Substitutions in a nanobody designed against riboflavin kinase

The target is riboflavin kinase from a candidate-phylum bacterium, possibly a single domain of it: MLYNISGKVIKGDGYGRKIGFPTVNLARDFSKEKEFPPDGVYAGTALLDSVEYRAGIVIGPLDKVEAHLIGYAGDAYGKEVTLQIKKFIRDYKKFNTEQELIIQIKKDMELC

The starting nanobody is: EVQLVESGGGLVQAGGSLRLSCVASGITLSDFVVAWYRQPPGNERDWVATINIYGPYYADSVKGRFTVSRDNAKNTLYLQMNSLEPEDTATYYCWDILRNIWGQGTLVTVSS

Co-folded model of the target and the binder:
Amino acid sequence: MLYNISGKVIKGDGYGRKIGFPTVNLARDFSKEKEFPPDGVYAGTALLDSVEYRAGIVIGPLDKVEAHLIGYAGDAYGKEVTLQIKKFIRDYKKFNTEQELIIQIKKDMELC
Amino acid sequence: EVQLVESGGGLVQAGGSLRLSCVASGITLSDFVVAWYRQPPGNERDWVATINIYGPYYADSVKGRFTVSRDNAKNTLYLQMNSLEPEDTATYYCWDILRNIWGQGTLVTVSS
């Protein structure tokens, strides 16, 4: 386990659901974090409502913390989630098309 | 040649049900993220539902009333629409997101 991040799920833009990879978005509390992961895509787990899910985790610009919880289809808004970041997959990058993004997400999920 | 063909649209009374089909040829749906969108008269296309290997996802406006499913043996995506309302009136399209291929659409008219 490389890092441990906890926070409440905040409202996102809902884009992930439209492309089939919904994410939980976490409020980031800098005052409790001595070391924060560099920007990147990671594999790990998420604890939500006492259930552990495998997760793909994105640490991105503007303090973005997002996770796709594999097998979770509920609404987590306002709930507490704990992420255990276990493995670095790749650097964060922007994509020009939805197709490029989806291709990369499929590859990332194979490593989770 | 890759095609998506929607069918099953028509005129239905408010409170009624319809089942739309999207049949794919030239591709296998099991490899892709596929979505339903709709375009109300005089408006932009709105997201309805998306399905991939992790499960279906729905727009809030249709959640609990619409169900997306797939039959891999028939290479077909379905949209079961229940408790239809006049605001569900639209042309419904399926979209293979990864290949960026849209069907021709099927018109659903819900009368009050």
């Amino acid at each position: 386990m490389l890092y441990n991040i906890s926070g409440k799920v905040i409202k996102g833009d809902g884009y992930g659901r439209k492309i089939g990879f919904p994410t939980v978005n976490l409020a980031r509390d800098f005052s409790k974090e001595k070391e924060f992961p560099p920007d990147g895509v990671y594999a790990g787990t998420a604890l939500l409502d006492s259930v552990e899910y495998r997760a793909g985790i994105v640490i991105g610009p503007l303090d973005k913390v997002e996770a796709h919880l594999i097998g979770y289809a509920g609404d987590a808004y306002g709930k507490e989630v704990t992420l255990q970041i276990k493995k670095f997959i790749r650097d964060y990058k922007k994509f020009n098309t939805e197709q490029e993004l989806i291709i990369q997400i499929k590859k990332d999920m194979e490593l989770c | 040649e890759v095609q998506l063909v929607e069918s099953g649209g028509g005129l239905v009374q408010a409170g009624g049900s319809l089942r739309l089909s999207c049949v794919a040829s030239g591709i296998t749906l099991s490899d892709f993220v596929v979505a339903w969108y709709r375009q109300p008269p005089g408006n932009e296309r709105d997201w309805v539902a998306t399905i991939n290997i992790y499960g279906p996802y729905y727009a809030d406006s249709v959640k609990g009333r619409f169900t997306v499913s797939r039959d891999n043996a028939k290479n077909t995506l379905y949209l079961q629409m229940n408790s239809l309302e006049p605001e569900d009136t639209a042309t419904y399209y399926c979209w293979d997101i990864l290949r960026n291929i849209w069907g021709q659409g099927t018109l659903v008219t819900v009368s009050s």

Both chains are numbered sequentially, not by an antibody scheme. The site spans the target's R17 to P22, where a helix runs into a loop, a second loop around I70, and a helix bearing Q99, I102 and I103. The binder's CDR2 meets the first two regions and its CDR3 the last, while framework W47 and D60 engage the target's R17. All structures and binding outcomes here are computed, and none is measured.

What does T28I do in the binder's CDR1? It is predicted to be neutral. Neither threonine nor isoleucine keeps contact with the target, so the added hydrophobicity probably has nothing to act on. The working design is unchanged.

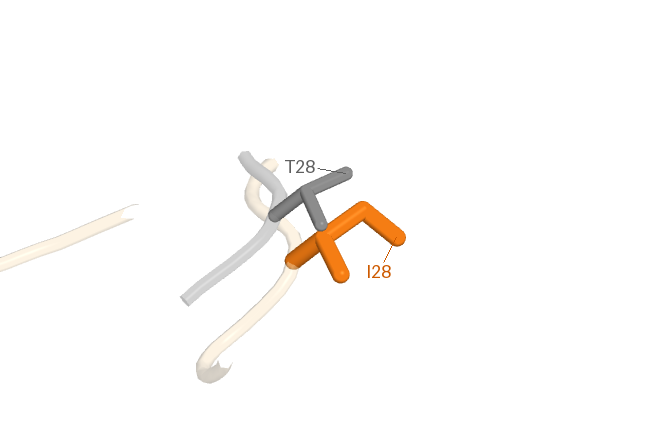
T28I, with no target residue near enough to draw; close-ups show old side chains in gray, new ones in orange and target residues in blue. Each close-up shows one of several predicted models, with close polar atoms joined by dashes; a bond that most other predictions lack is treated as absent in the text.

How do V33Y in CDR1 and Y54M in CDR2 fare together? They score far below the working design and are dropped. Binder V33 grazes the target's I19 to F21 and I102, and Y54 rests against target F21, I70 and M109. The variant cannot be placed reliably. Crowding by the new tyrosine or loss of the old ring could be responsible.

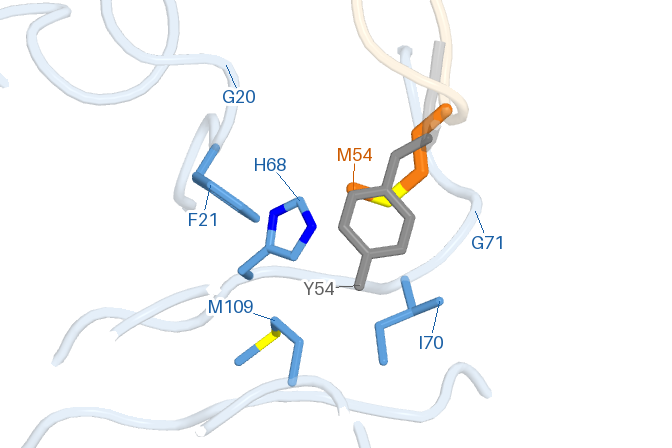
Y54M near target F21, I70 and M109.

What about Y57L in CDR2? It is predicted to bind worse and is set aside. The tyrosine lies across the target's R17, G20 and P22, whereas leucine yields no dependable complex. A flat ring plausibly suits arginine, exposed backbone and proline better than a branched chain does.

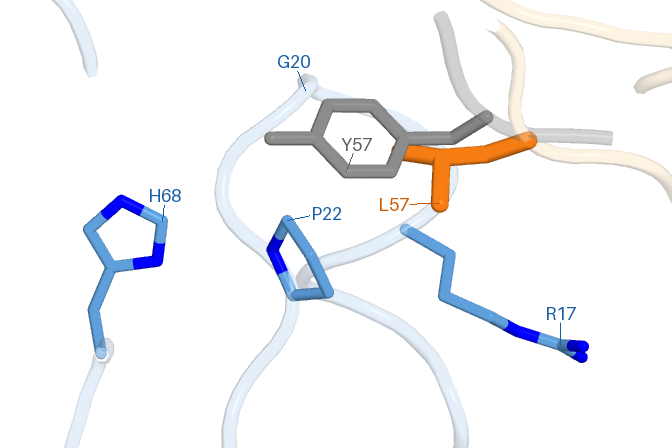
Y57L beside target R17, G20 and P22.

And Y54L on its own? It is expected to reduce affinity, so tyrosine stays. The binding mode becomes uncertain, suggesting that hydrophobicity alone cannot replace the ring's fit against target F21, I70 and M109.

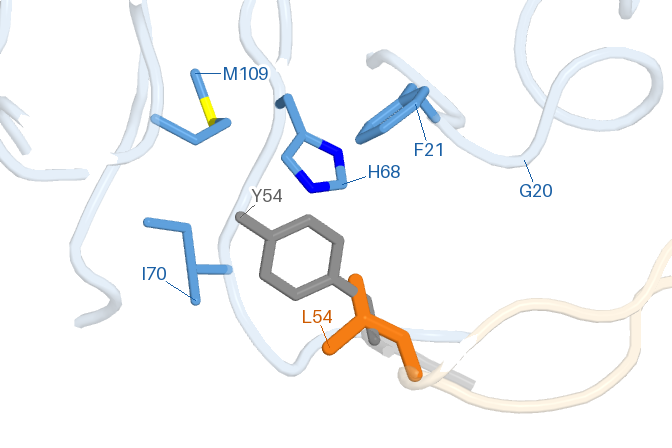
Y54L facing target F21, I70 and M109.

What happens with Y58D in CDR2? It scores about level and is not adopted. Both residues hydrogen-bond to the target's R17 through their own backbone, which likely explains why such different side chains are interchangeable.

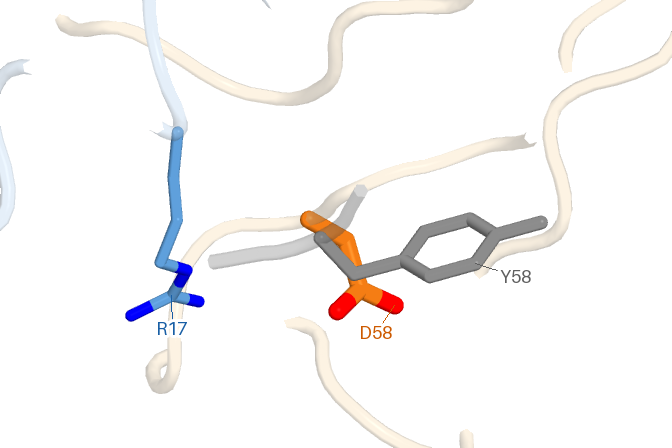
Y58D next to target R17.

What comes of G55V in CDR2 with I97Y in CDR3? The pair is predicted to bind better and becomes the working design. Valine reaches the target's G71 and A73, where glycine made no lasting contact. Binder I97 touched target I102 and made a backbone hydrogen bond to Q99. Tyrosine keeps I102, adds K18 and I19, and hydrogen-bonds to the K18 backbone, as befits a ring with a polar tip.

Elsewhere, binder L98 now bonds to target Q99, and binder Y57 gains target A73 and a hydrogen bond to the Y72 backbone. Binder Y54 leaves target F21, and binder N100 leaves target Q99. This trial cannot divide the credit between the substitutions.

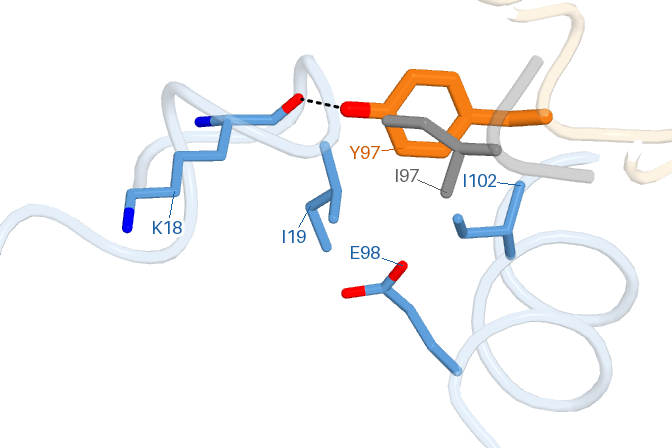
I97Y among target K18, I19, E98 and I102.

How does Y54F do alongside L98Q in CDR3? The combination is computed to be strongly unfavorable and is discarded, with no trustworthy complex to inspect. Phenylalanine lacks the hydroxyl with which binder Y54, at this stage, can hydrogen-bond to target R54. Glutamine brings a polar amide where leucine met target I103 and the long side chain of K106. Either could be costly.

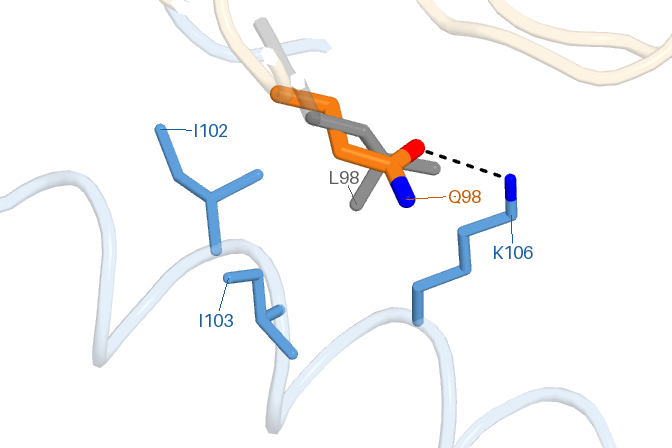
L98Q by target I102, I103 and K106.

What is the effect of N52Q in CDR2? It is predicted to be deleterious, and asparagine remains. Glutamine touches the target's G20 and F21 but loses asparagine's hydrogen bond to the G20 backbone. Binder Y54, V55 and Y57 also lose contacts with target I70 to Y72, so the extra length may displace CDR2.

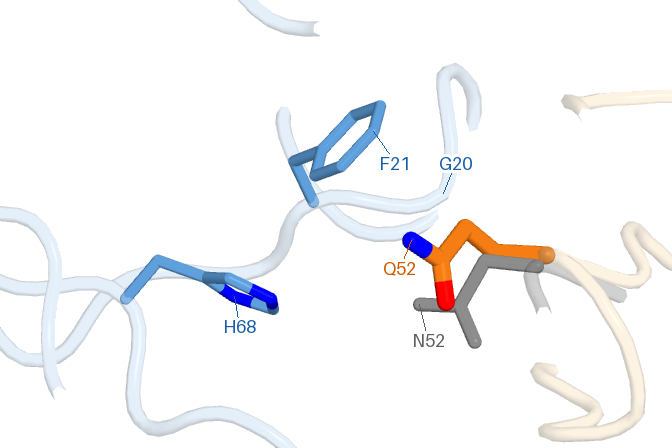
N52Q near target G20 and F21.

What follows from T50V in CDR2 plus L98V? They are predicted to bind far worse and are not kept. No convincing complex emerges. Valine mimics the shape of binder T50 but lacks a hydroxyl for its bond to the target's K18 backbone. At 98, valine may fall short of target I103 and K106. The two effects are not separated.

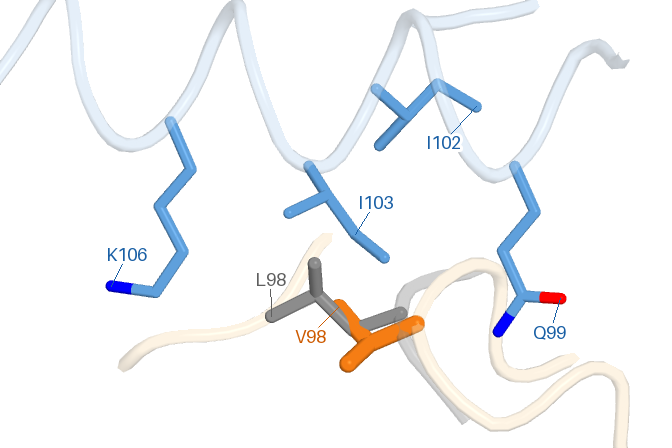
L98V laid onto the earlier design's pose, near target I102, I103 and K106.

Where does R99K in CDR3 lead? It is expected to enhance affinity and joins the working design. Both positively charged side chains only brush the target's Q99. Binder Y97 gains target E98 and binder N100 regains target Q99, so the benefit may come indirectly, from how the loop settles.

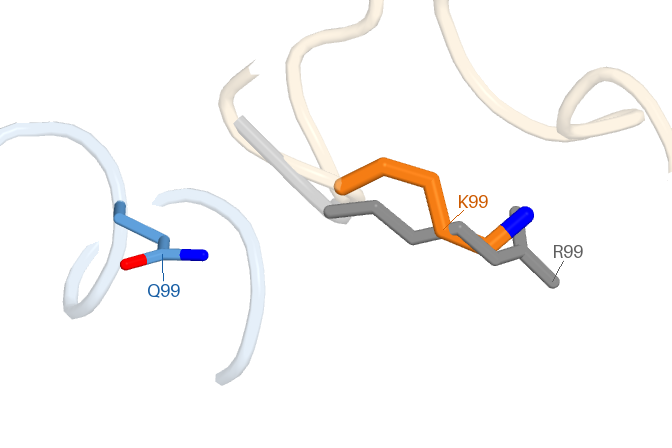
R99K beside target Q99.

What does T50E do? It scores far below the working design and is dropped. Threonine fits against the target's K18 and bonds to its backbone, while glutamate leaves the binder without a reliable placement. Although target R17 and K18 are positive, this spot probably needs a small hydrogen-bond donor more than an opposite charge.

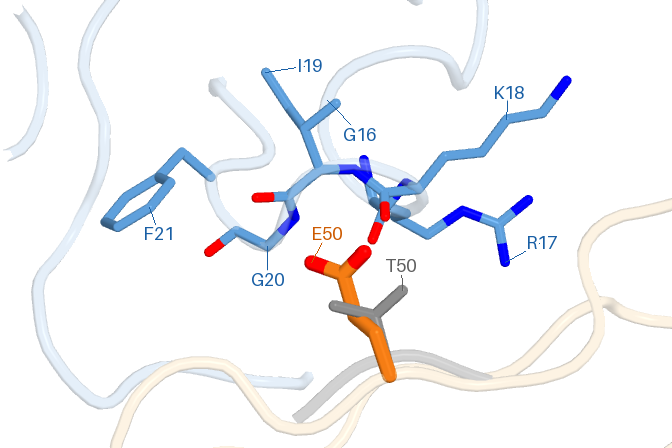
T50E laid onto the earlier design's pose, along target G16 to F21.

How does N52H fare with N100G in CDR3? The pair is predicted to be strongly deleterious and is left behind. Histidine keeps the bond to the target's G20 backbone and touches F21, while glycine gives up most of the contact with target Q99. Binder Y97 gains target K18, but binder F32, V33 and Y54 lose target I105, F21 and I70, respectively. The bulkier ring or a looser CDR3 might disturb the fit.

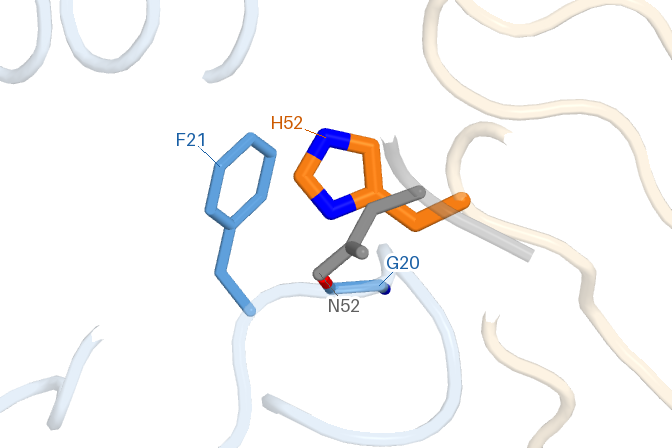
N52H against target G20 and F21.

What about T50Y together with V55Y? They are expected to reduce affinity sharply and are not adopted. The modelled complex is too uncertain to read. Large rings replace small residues that sit against target K18 and against G71 and A73, so crowding at either place is plausible.

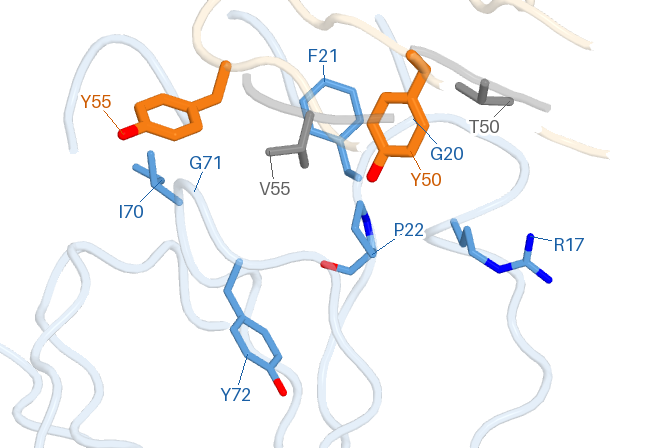
T50Y and V55Y with target R17, G20 to P22 and I70 to Y72.

What does P56E bring to CDR2? It is computed to be unfavorable, so proline stays. Both residues merely skim the target's A73, and the contacts do not explain the result. Proline may help shape the loop.

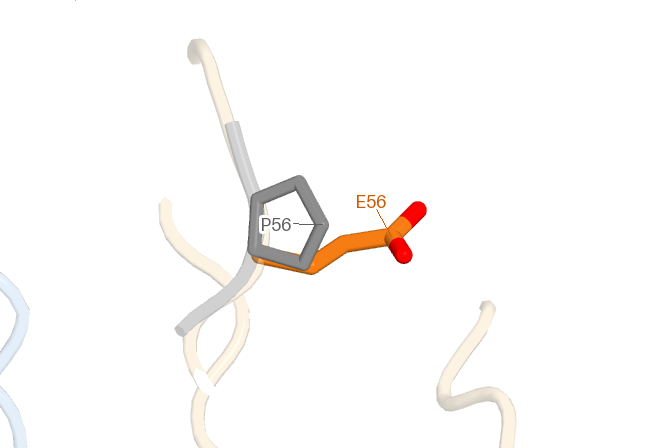
P56E, with no target residue close enough to draw.

And I53P in the same loop? It is computed to be favorable and enters the working design. Neither residue holds a target contact, though binder Y97 now leans on target K18. Proline might stiffen CDR2 in a useful shape, but the contacts do not establish a cause.

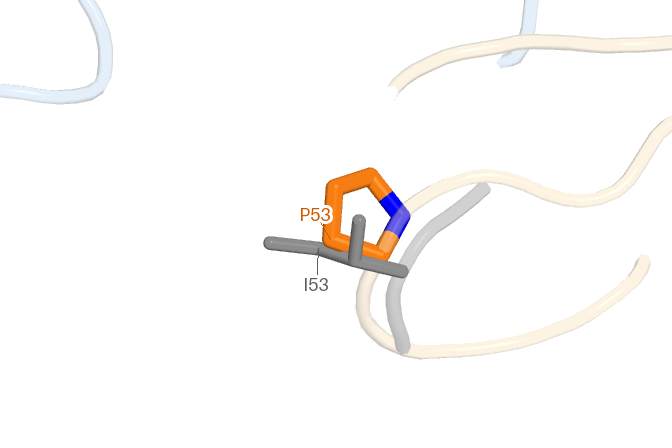
I53P, with no target residue within drawing range.

What happens with N52L? It is predicted to bind far worse and is dropped. Leucine is close to asparagine in size but cannot hydrogen-bond to the target's G20 backbone, and no credible complex results. Together with the glutamine and histidine variants, this suggests that both polarity and compactness matter.

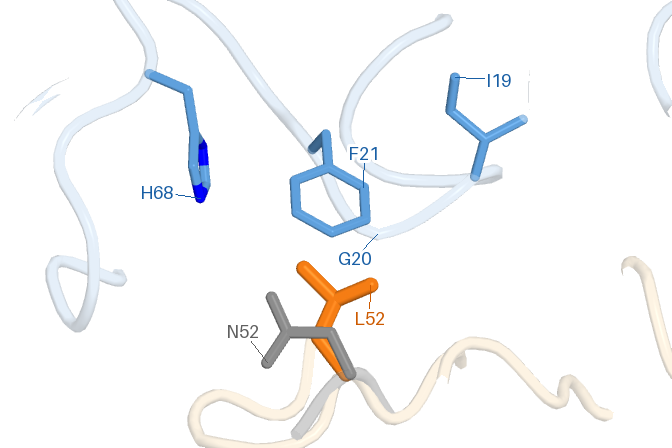
N52L laid onto the earlier design's pose, near target I19, G20 and F21.

How do F32W in CDR1 and L98M fare? They score below the working design and are not kept. Binder F32 nestles among target F21, I102, I105 and K106, whereas tryptophan retains only K106. Methionine preserves leucine's contacts and adds target I102. A poor fit of the larger ring is the likelier cause, though it is not tested alone.

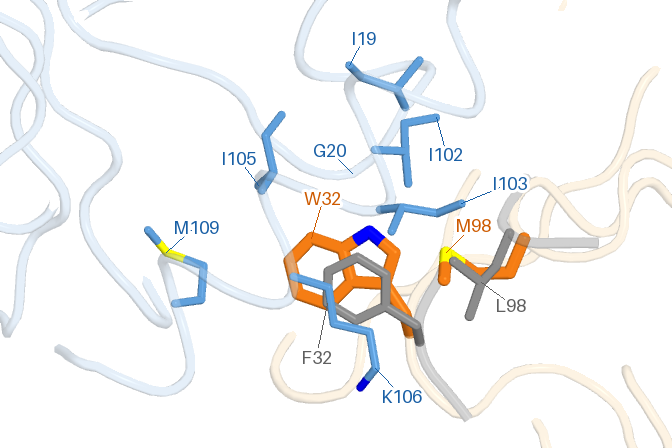
F32W and L98M around target I102, I103, I105 and K106.

What is the result of Y97D with N100K? They are computed to be highly unfavorable and are discarded, with no dependable placement. Aspartate removes the ring that spans target K18, I19 and I102 and brings negative charge near target E98. Lysine replaces the asparagine resting on target Q99. The first change looks more disruptive, but the trial does not isolate it.

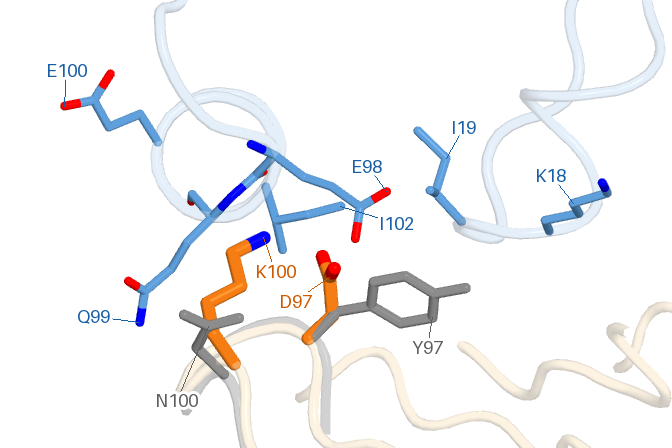
Y97D and N100K laid onto the earlier design's pose, near target K18, E98, Q99 and I102.

The best design carries I53P, G55V, Y97 in place of I97, and R99K. It has a confidently modelled interface and is predicted to bind far better than the start: EVQLVESGGGLVQAGGSLRLSCVASGITLSDFVVAWYRQPPGNERDWVATINPYVPYYADSVKGRFTVSRDNAKNTLYLQMNSLEPEDTATYYCWDYLKNIWGQGTLVTVSS

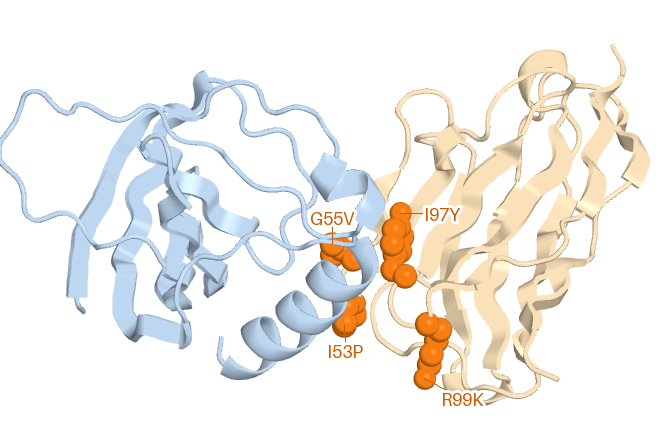
The final complex, with the target in pale blue, the binder in pale orange and side chains that differ from the start as orange spheres.

What does this target want from a binder? The predictions favor hydrogen bonds to its exposed backbone: compact, polar T50 and N52 reach target K18 and G20, while tyrosines at 97 and 57 reach target K18 and Y72 and lay their rings over nearby residues. They also favor binder F32, V33 and L98 on the largely hydrophobic patch from target F21 and I102 to K106, with binder Y54 and V55 along target I70 to A73. Binder W47 and the D60 salt bridge hold target R17, though neither is varied.

At the margins, the predictions prefer proline at binder positions 53 and 56 and lysine at 99, and tolerate the changes tried at 28 and 58. They argue against enlarging 50 or 52, removing their hydrogen-bonding groups, or trading the tyrosines at 54 and 57 for aliphatic chains. Cautions about added bulk at 32, 33 and 55, or changes at 97, 98 and 100, are less certain because they rest on paired substitutions.